Mutations in a minibinder against a Burkholderiales deaminase family protein

The target was a reactive intermediate/imine deaminase family protein from Burkholderiales.

Target sequence: MKFIQTDKAPLPGGHYSQAVVAGGFIFVAGQLPFDAARPGHLAEGVGAQAMQALENVRHVLEAAGASMQHIVNATIFVTDMAHWPEVNRVYAQALKEHRPARTVAVSSQLHYGALVEVQVTAVLAAD

Starting binder sequence: RDEREYVYDDDAEGRARARARFEAIRAALAAGDEELARYRIVFVLRKGGRSRSFVATPDSRPNFN

Predicted complex (target, then binder):
Amino acid sequence: MKFIQTDKAPLPGGHYSQAVVAGGFIFVAGQLPFDAARPGHLAEGVGAQAMQALENVRHVLEAAGASMQHIVNATIFVTDMAHWPEVNRVYAQALKEHRPARTVAVSSQLHYGALVEVQVTAVLAAD
Amino acid sequence: RDEREYVYDDDAEGRARARARFEAIRAALAAGDEELARYRIVFVLRKGGRSRSFVATPDSRPNFN
Repeated sequence: MKFIQTDKAPLPGGHYSQAVVAGGFIFVAGQLPFDAARPGHLAEGVGAQAMQALENVRHVLEAAGASMQHIVNATIFVTDMAHWPEVNRVYAQALKEHRPARTVAVSSQLHYGALVEVQVTAVLAAD
Repeated sequence: RDEREYVYDDDAEGRARARARFEAIRAALAAGDEELARYRIVFVLRKGGRSRSFVATPDSRPNFN
């Protein structure tokens, strides 16, 4: 197995890795909307949080040698389904034409008061 | 053997961060850190579509410049 770390996404704050590469897949840890360049700063508003979480996903995938186009499964947690329309708009902008499998779920709380968290699985496929 | 890959930009800031982490890892390996020793530890420096990499060992002395 290969365990990935990049300074371009928030460093793990606990007992986990940003990504694990195994079996031709990349398992990206759930990304909270923290900016690696501004430790402890949570983006303001659900749209900005969705953008930051997806940007963190992108950085981790790129460190693992993949891109957003290699995502095969995305799980998106929101703290309120009322947030979903704005989160979905940002998600669609980030994925463009790419349509991976997707789950959207409500969690009553996310760590540190976050409104959105994104977990993805990607494939190590030839271009 | 499982790998740990530390990935940095190949610019002045990224090279400085990579060097700092490398020195900490080398010191820990030299001190007999058994958890780190279980991994093949790889440093990757990237610039554009290009990359360079090296394996961290107690004796490795990579050129970060």

All structures and binding effects described here came from prediction, and none was measured.

Round 1. Y8H/R46E was predicted to impair binding severely. In the starting design, binder Tyr8 on the first strand lay against target Asp7. Arg46, on the binder's second strand, hydrogen-bonded to the backbone of target Glu62 and Ala63 and rested on Ala63. The variant could not be placed reliably on the target. Glutamate cannot donate a hydrogen bond to a backbone carbonyl and might have been repelled by Glu62, but the smaller ring at position 8 could also have contributed. The starting design remained the current lead.

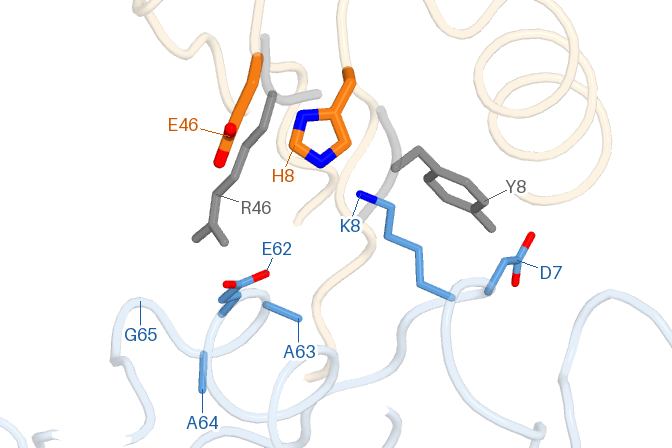
Y8H/R46E laid onto the earlier design's pose, with old side chains in gray, new ones in orange and target residues, including Asp7, Glu62 and Ala63, in blue. Each close-up shows one of several predicted models, with close polar atoms joined by dashes; some don't hold up in repeat predictions, and the text doesn't count them.

Round 2. D2E/D9E brought a large predicted loss and was dropped. Binder Asp2, in the loop before the first strand, had hydrogen-bonded to the backbone of target Met1 and touched Met1 and Phe3. At the strand's far end, Asp9 had formed a salt bridge with target Lys8. The variant had no dependable bound structure. Both mutations kept the charge and added a methylene, suggesting that side-chain reach mattered at one or both sites.

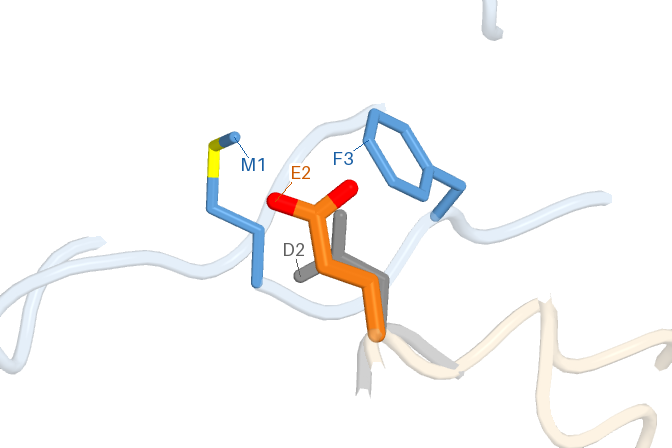
D2E beside target Met1 and Phe3.

Round 3. R46Q ranked higher and became the current lead. Binder Gln46 kept a hydrogen bond to the backbone of target Glu62, at the end of a helix, but gave up both of arginine's contacts with Ala63. The predicted gain therefore came with fewer contacts. One possible reason was that a shorter, neutral amide could serve the backbone while sacrificing less flexibility than arginine.

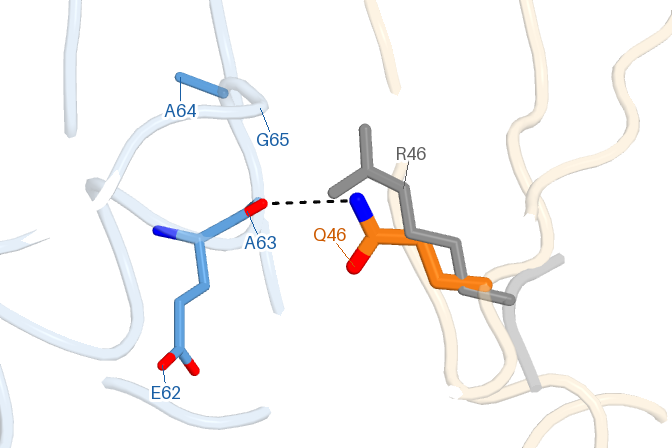
R46Q near target Glu62, Ala63, Ala64 and Gly65.

Round 4. R4K/I25V was predicted to improve binding, and both mutations were carried forward. On the binder's first strand, Lys4 only grazed target Phe3, as Arg4 had. Position 25, in the binder's first helix, had no lasting contact with the target as either isoleucine or valine. The contacts did not explain the gain, and neither mutation could be credited alone.

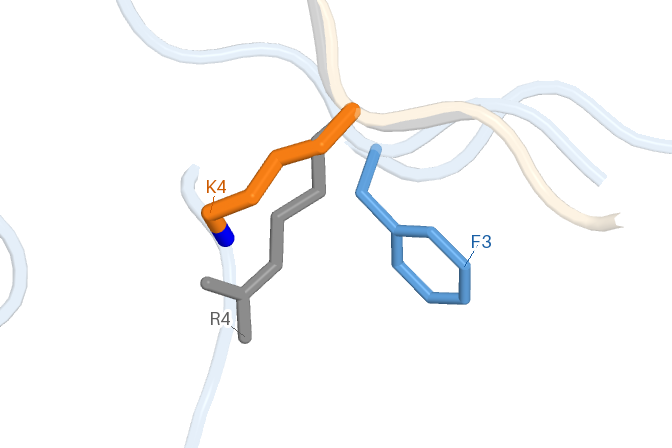
R4K next to target Phe3.

Round 5. A12P was predicted to be harmless but no help, and was not kept. Neither alanine nor proline at this site in the binder's first helix engaged the target. Proline often disrupts helices, but it is usually tolerated near their start, which may have applied here.

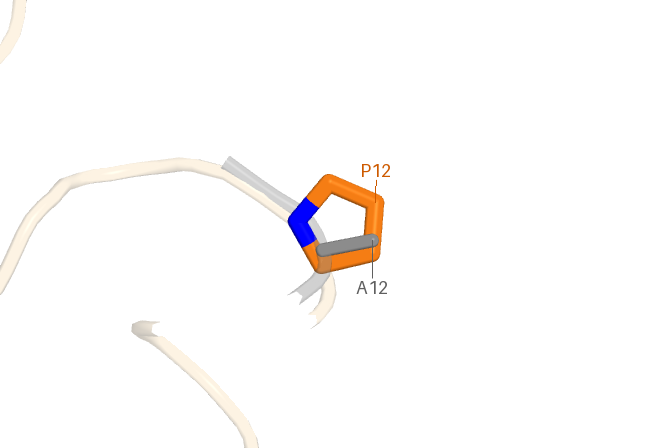
A12P, with no target residue close enough to draw.

Round 6. V7A/Q46R ranked lower than the current lead, which stood. Like valine, binder Ala7 paired through its backbone with target Gln5 and touched Ala63, although alanine offers less nonpolar surface and favors strands less. The restored Arg46 hydrogen-bonded to the backbone of target Ala63, in place of glutamine's bond to Glu62. Undoing round 3 plausibly accounted for some of the loss, leaving the cost of V7A uncertain.

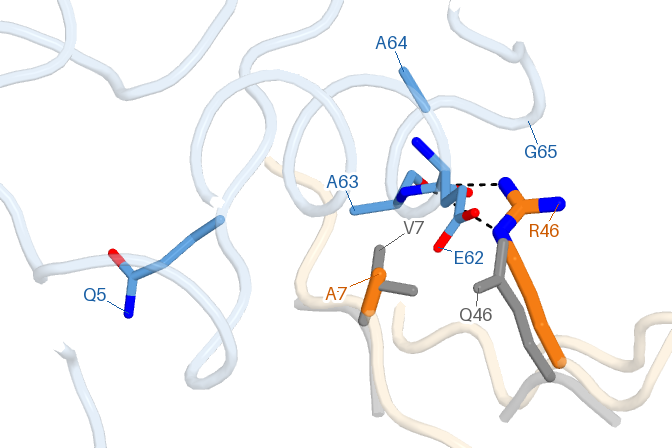
V7A/Q46R with target Gln5, Glu62 and Ala63 among the residues drawn.

Round 7. E5K was predicted to be very harmful and was discarded. Binder Glu5 sat in the middle of the first strand, where its backbone paired with target Phe3 and Gln5. Its side chain lay against target Lys2 and Ile4 and formed a salt bridge with Lys2. With lysine there, no trustworthy complex emerged. A positive charge beside Lys2 probably introduced repulsion at the center of the strand pairing.

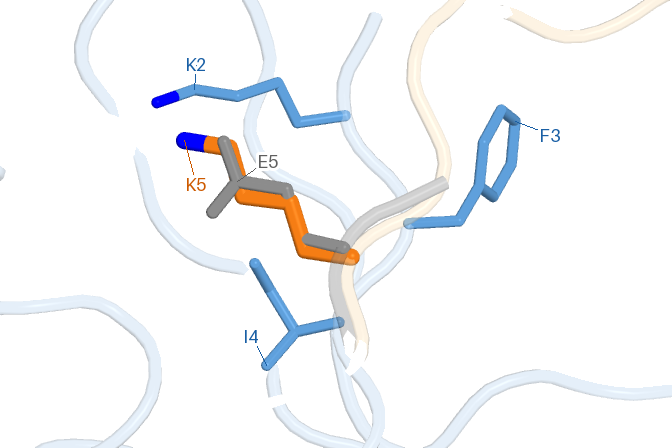
E5K laid onto the earlier design's pose, near target Lys2, Phe3 and Ile4.

Round 8. K4F/Y8K ranked far lower, and the current lead was retained. Binder Phe4 settled against target Phe3, which lysine had only brushed. Lys8 on the binder kept tyrosine's contact with target Asp7 and added a salt bridge to it. These apparently favorable contacts did not account for the result. Losing the Tyr8 ring may have cost more than an exposed ion pair could repay, but Phe4 could equally have been responsible.

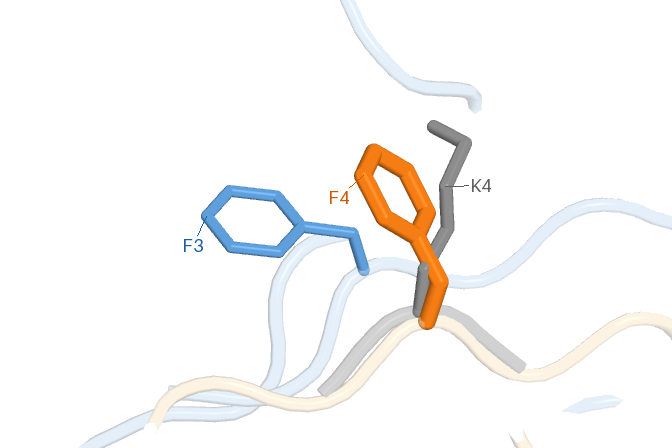
K4F alongside target Phe3.

Round 9. E3V/D9T gave a predicted loss and was set aside. Binder Val3 preserved glutamate's backbone hydrogen bonds with target Met1 and Phe3 and its contact with Lys2. Binder Asp9 had both leaned on target Lys8 and formed a salt bridge with it, whereas the neutral Thr9 barely reached Asp7 and Lys8. Binder Val7 picked up a contact with target Thr6. The missing salt bridge was the most visible explanation, although removing the acid near Lys2 might also have mattered.

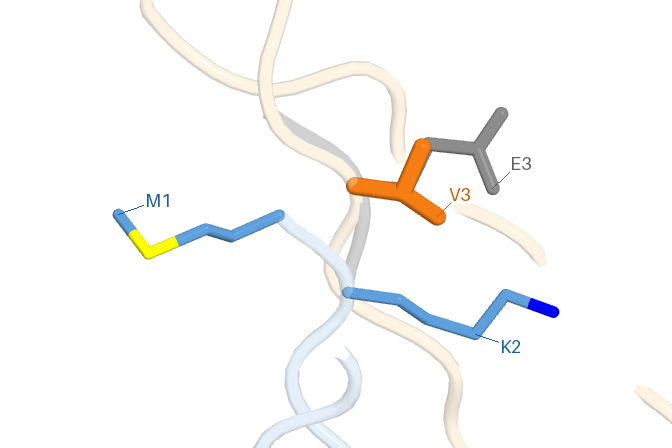
E3V near target Met1 and Lys2.

Round 10. E3N/Y6L was predicted to impair binding greatly, so neither mutation was kept. Binder Asn3 still paired with the backbone of target Met1 and Phe3, but no longer lay against Lys2. Leu6 touched target Gln5, as Tyr6 had. Asparagine is shorter than glutamate and a poor strand former, and leucine lacks tyrosine's flat face, so either could have weakened the paired strand.

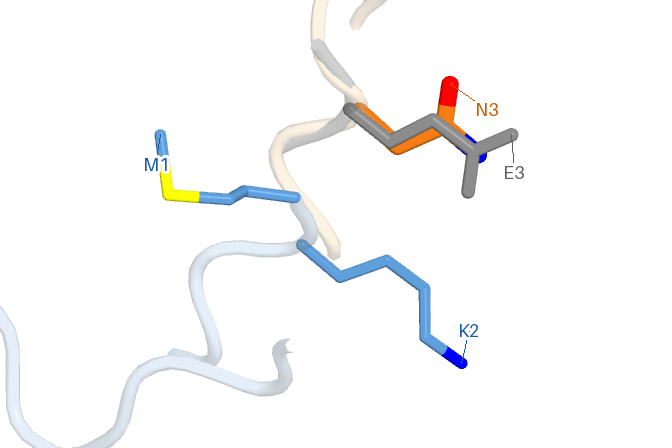
E3N with target Met1 and Lys2.

Round 11. Y6Q/V7Y produced a large predicted loss, leaving the current lead in place. Binder Tyr6 had rested on target Gln5, while Val7 had paired with the Gln5 backbone and touched Ala63. The variant had no convincing placement on the target. Tyrosine may have been too bulky for the space between the target's strand and helix, though position 6 lost its ring at the same time.

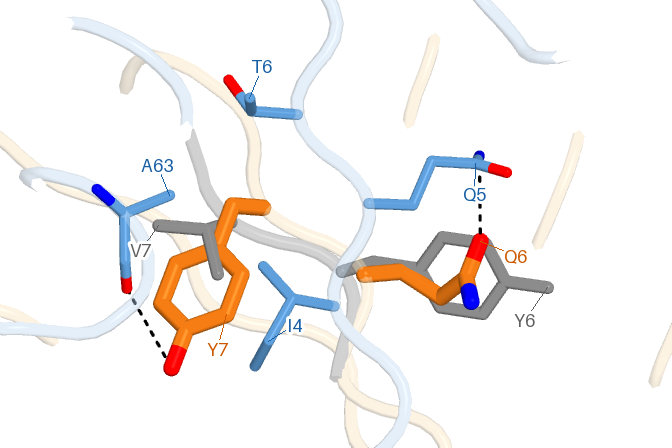
Y6Q/V7Y near target Ile4, Gln5, Thr6 and Ala63.

Round 12. D2I/V7Y ranked far lower and was rejected. Again the bound arrangement was too uncertain to read. Isoleucine could not have replaced a side-chain hydrogen bond from binder Asp2 to the backbone of target Met1. The recurrence of V7Y in a second large loss supported crowding near target Ala63, but did not establish it, since each time another interface residue had also changed.

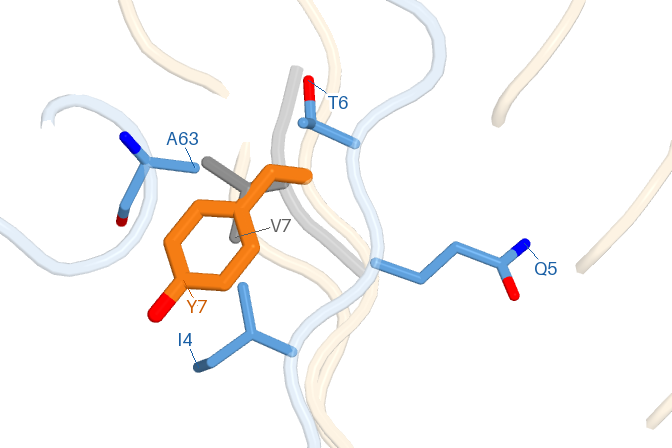
V7Y with target Ile4, Gln5, Thr6 and Ala63.

Round 13. E5V/N65Q delivered a predicted gain and became the current lead. Binder Val5 lost the salt bridge with target Lys2, but kept the contacts with Lys2 and Ile4 and the backbone bonds to Phe3 and Gln5. Position 65, the binder's last residue, made no sustained target contact before or after. Valine favors strands and suits both Ile4 and the nonpolar stem of Lys2, making it the likelier contributor, although it was not tested alone. Because the salt bridge proved dispensable, the loss in round 7 more probably reflected the added positive charge.

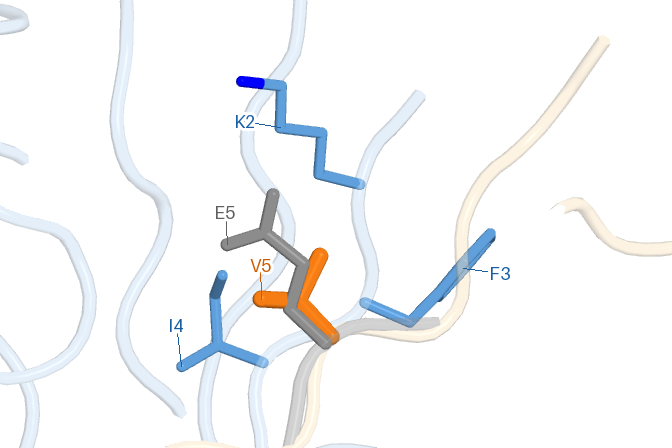
E5V beside target Lys2, Phe3 and Ile4.

Round 14. A12P/R19E ranked level with the current lead and was not adopted. Both positions lay in the binder's first helix, and neither held a contact with the target before or after. Even a charge reversal seemed to matter little away from the interface.

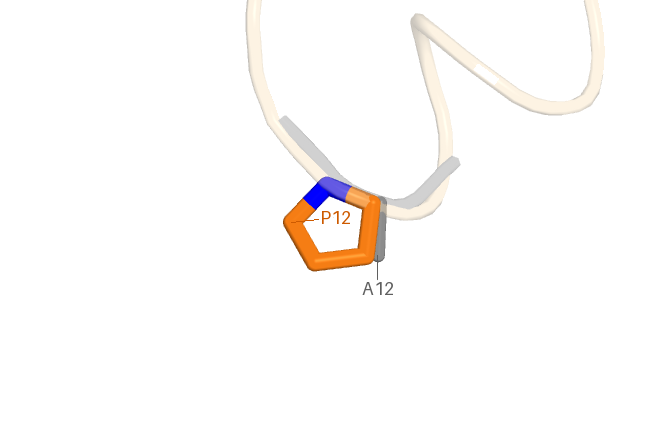
A12P, without any target residue within drawing range.

Round 15. R38A/K47R left predicted binding essentially unchanged and was not carried forward. Position 38 in the binder's second helix and position 47 in its second strand formed no persistent target contacts in either design. Although each was next in sequence to an interface residue, Tyr39 or Gln46, neither appeared to share its role.

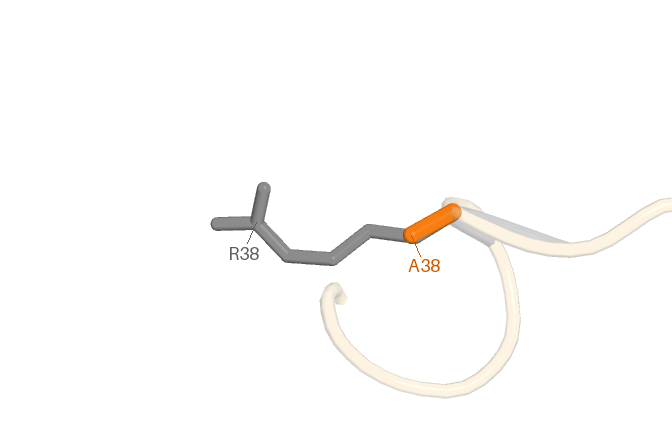
R38A, with no target residue near enough to show.

Round 16. A12P/A20R was predicted to be neutral, and the current lead stayed. Neither site in the binder's first helix had engaged the target, and the longer, charged Arg20 found no steady partner there.

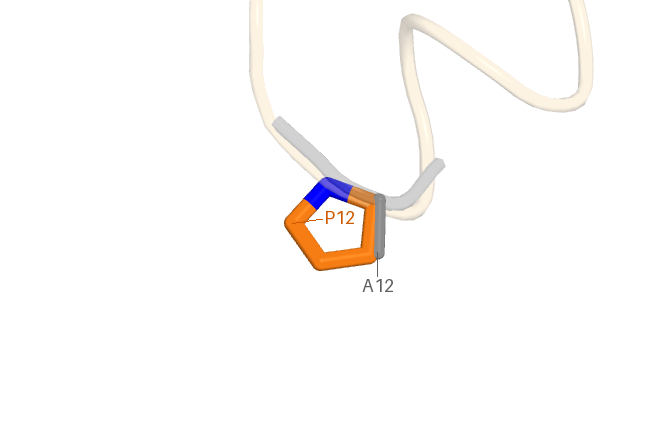
A12P, too far from the target for any of its residues to be drawn.

Round 17. R38A alone ranked about the same and was not kept. Neither side chain at this site in the binder's second helix made a stable target contact. This suggested that round 15 had combined two neutral mutations, with no gain masking a loss.

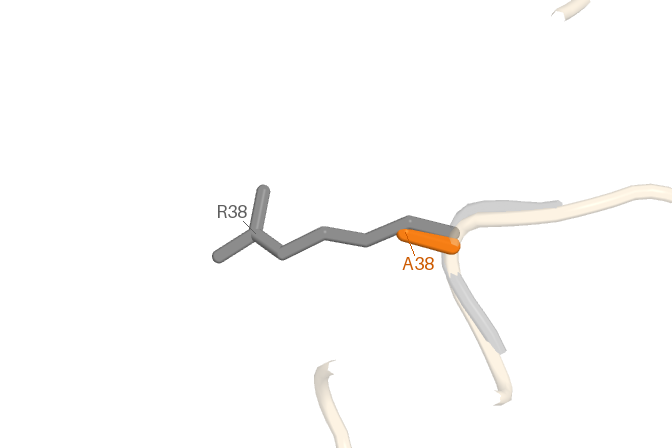
R38A, with the target's residues outside drawing range.

Round 18. D59S brought no appreciable predicted gain or loss and was left out. This position in a binder loop had no regular contact with the target as aspartate or serine, so its charge apparently contributed little.

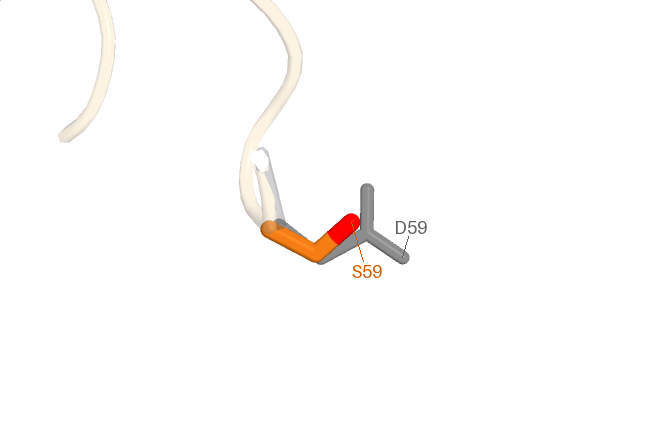
D59S, with no target residue nearby to draw.

The best design was the one from round 13, carrying R4K/E5V/I25V/R46Q/N65Q. It ranked far higher than the start, and its interface was predicted with confidence. It also showed a salt bridge between binder Arg17 and target Asp7 that the starting model lacked, although Arg17 had never been mutated.

Final binder sequence: RDEKVYVYDDDAEGRARARARFEAVRAALAAGDEELARYRIVFVLQKGGRSRSFVATPDSRPNFQ

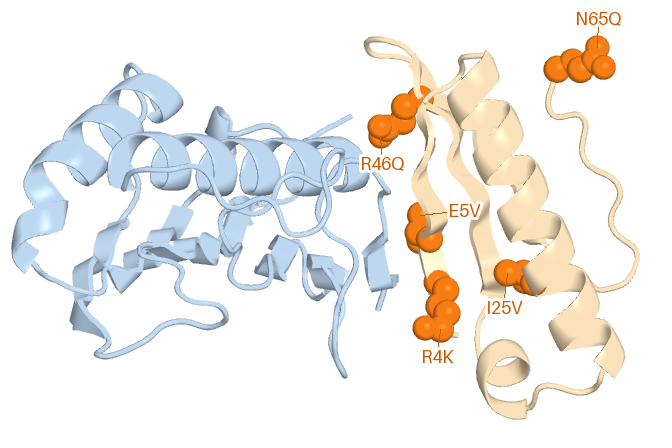
The whole final complex, with the target in pale blue, the binder in pale orange and side chains that differ from the start as orange spheres.

For this target, the predictions favored a binder strand paired with the target's N-terminal strand, with the backbone of binder positions 3, 5 and 7 hydrogen-bonded to target Met1, Phe3 and Gln5. Compact, strand-forming valine suited position 5, against Lys2 and Ile4, and position 7, against Ala63. Short acids were favored at the ends, with Asp2 at the Met1 backbone and Asp9 at target Lys8. The best design also kept Glu3 against Lys2, along with Tyr6, Tyr8 and Tyr39 against target Gln5, Asp7 and Phe3, respectively. At position 46, neutral glutamine bonding to the Glu62 backbone was preferred to arginine.

The clearest thing to avoid, by prediction, was lysine at position 5, facing target Lys2. Tyrosine at 7, glutamate at 46, longer acids at 2 and 9, and replacements for Glu3, Tyr6 or Tyr8 all appeared in lower-ranking designs, but only in paired mutations, so those cautions were less certain. Changes at positions 12, 19, 20, 38, 47 and 59 made little predicted difference, and extra contacts alone were no guarantee of a higher rank.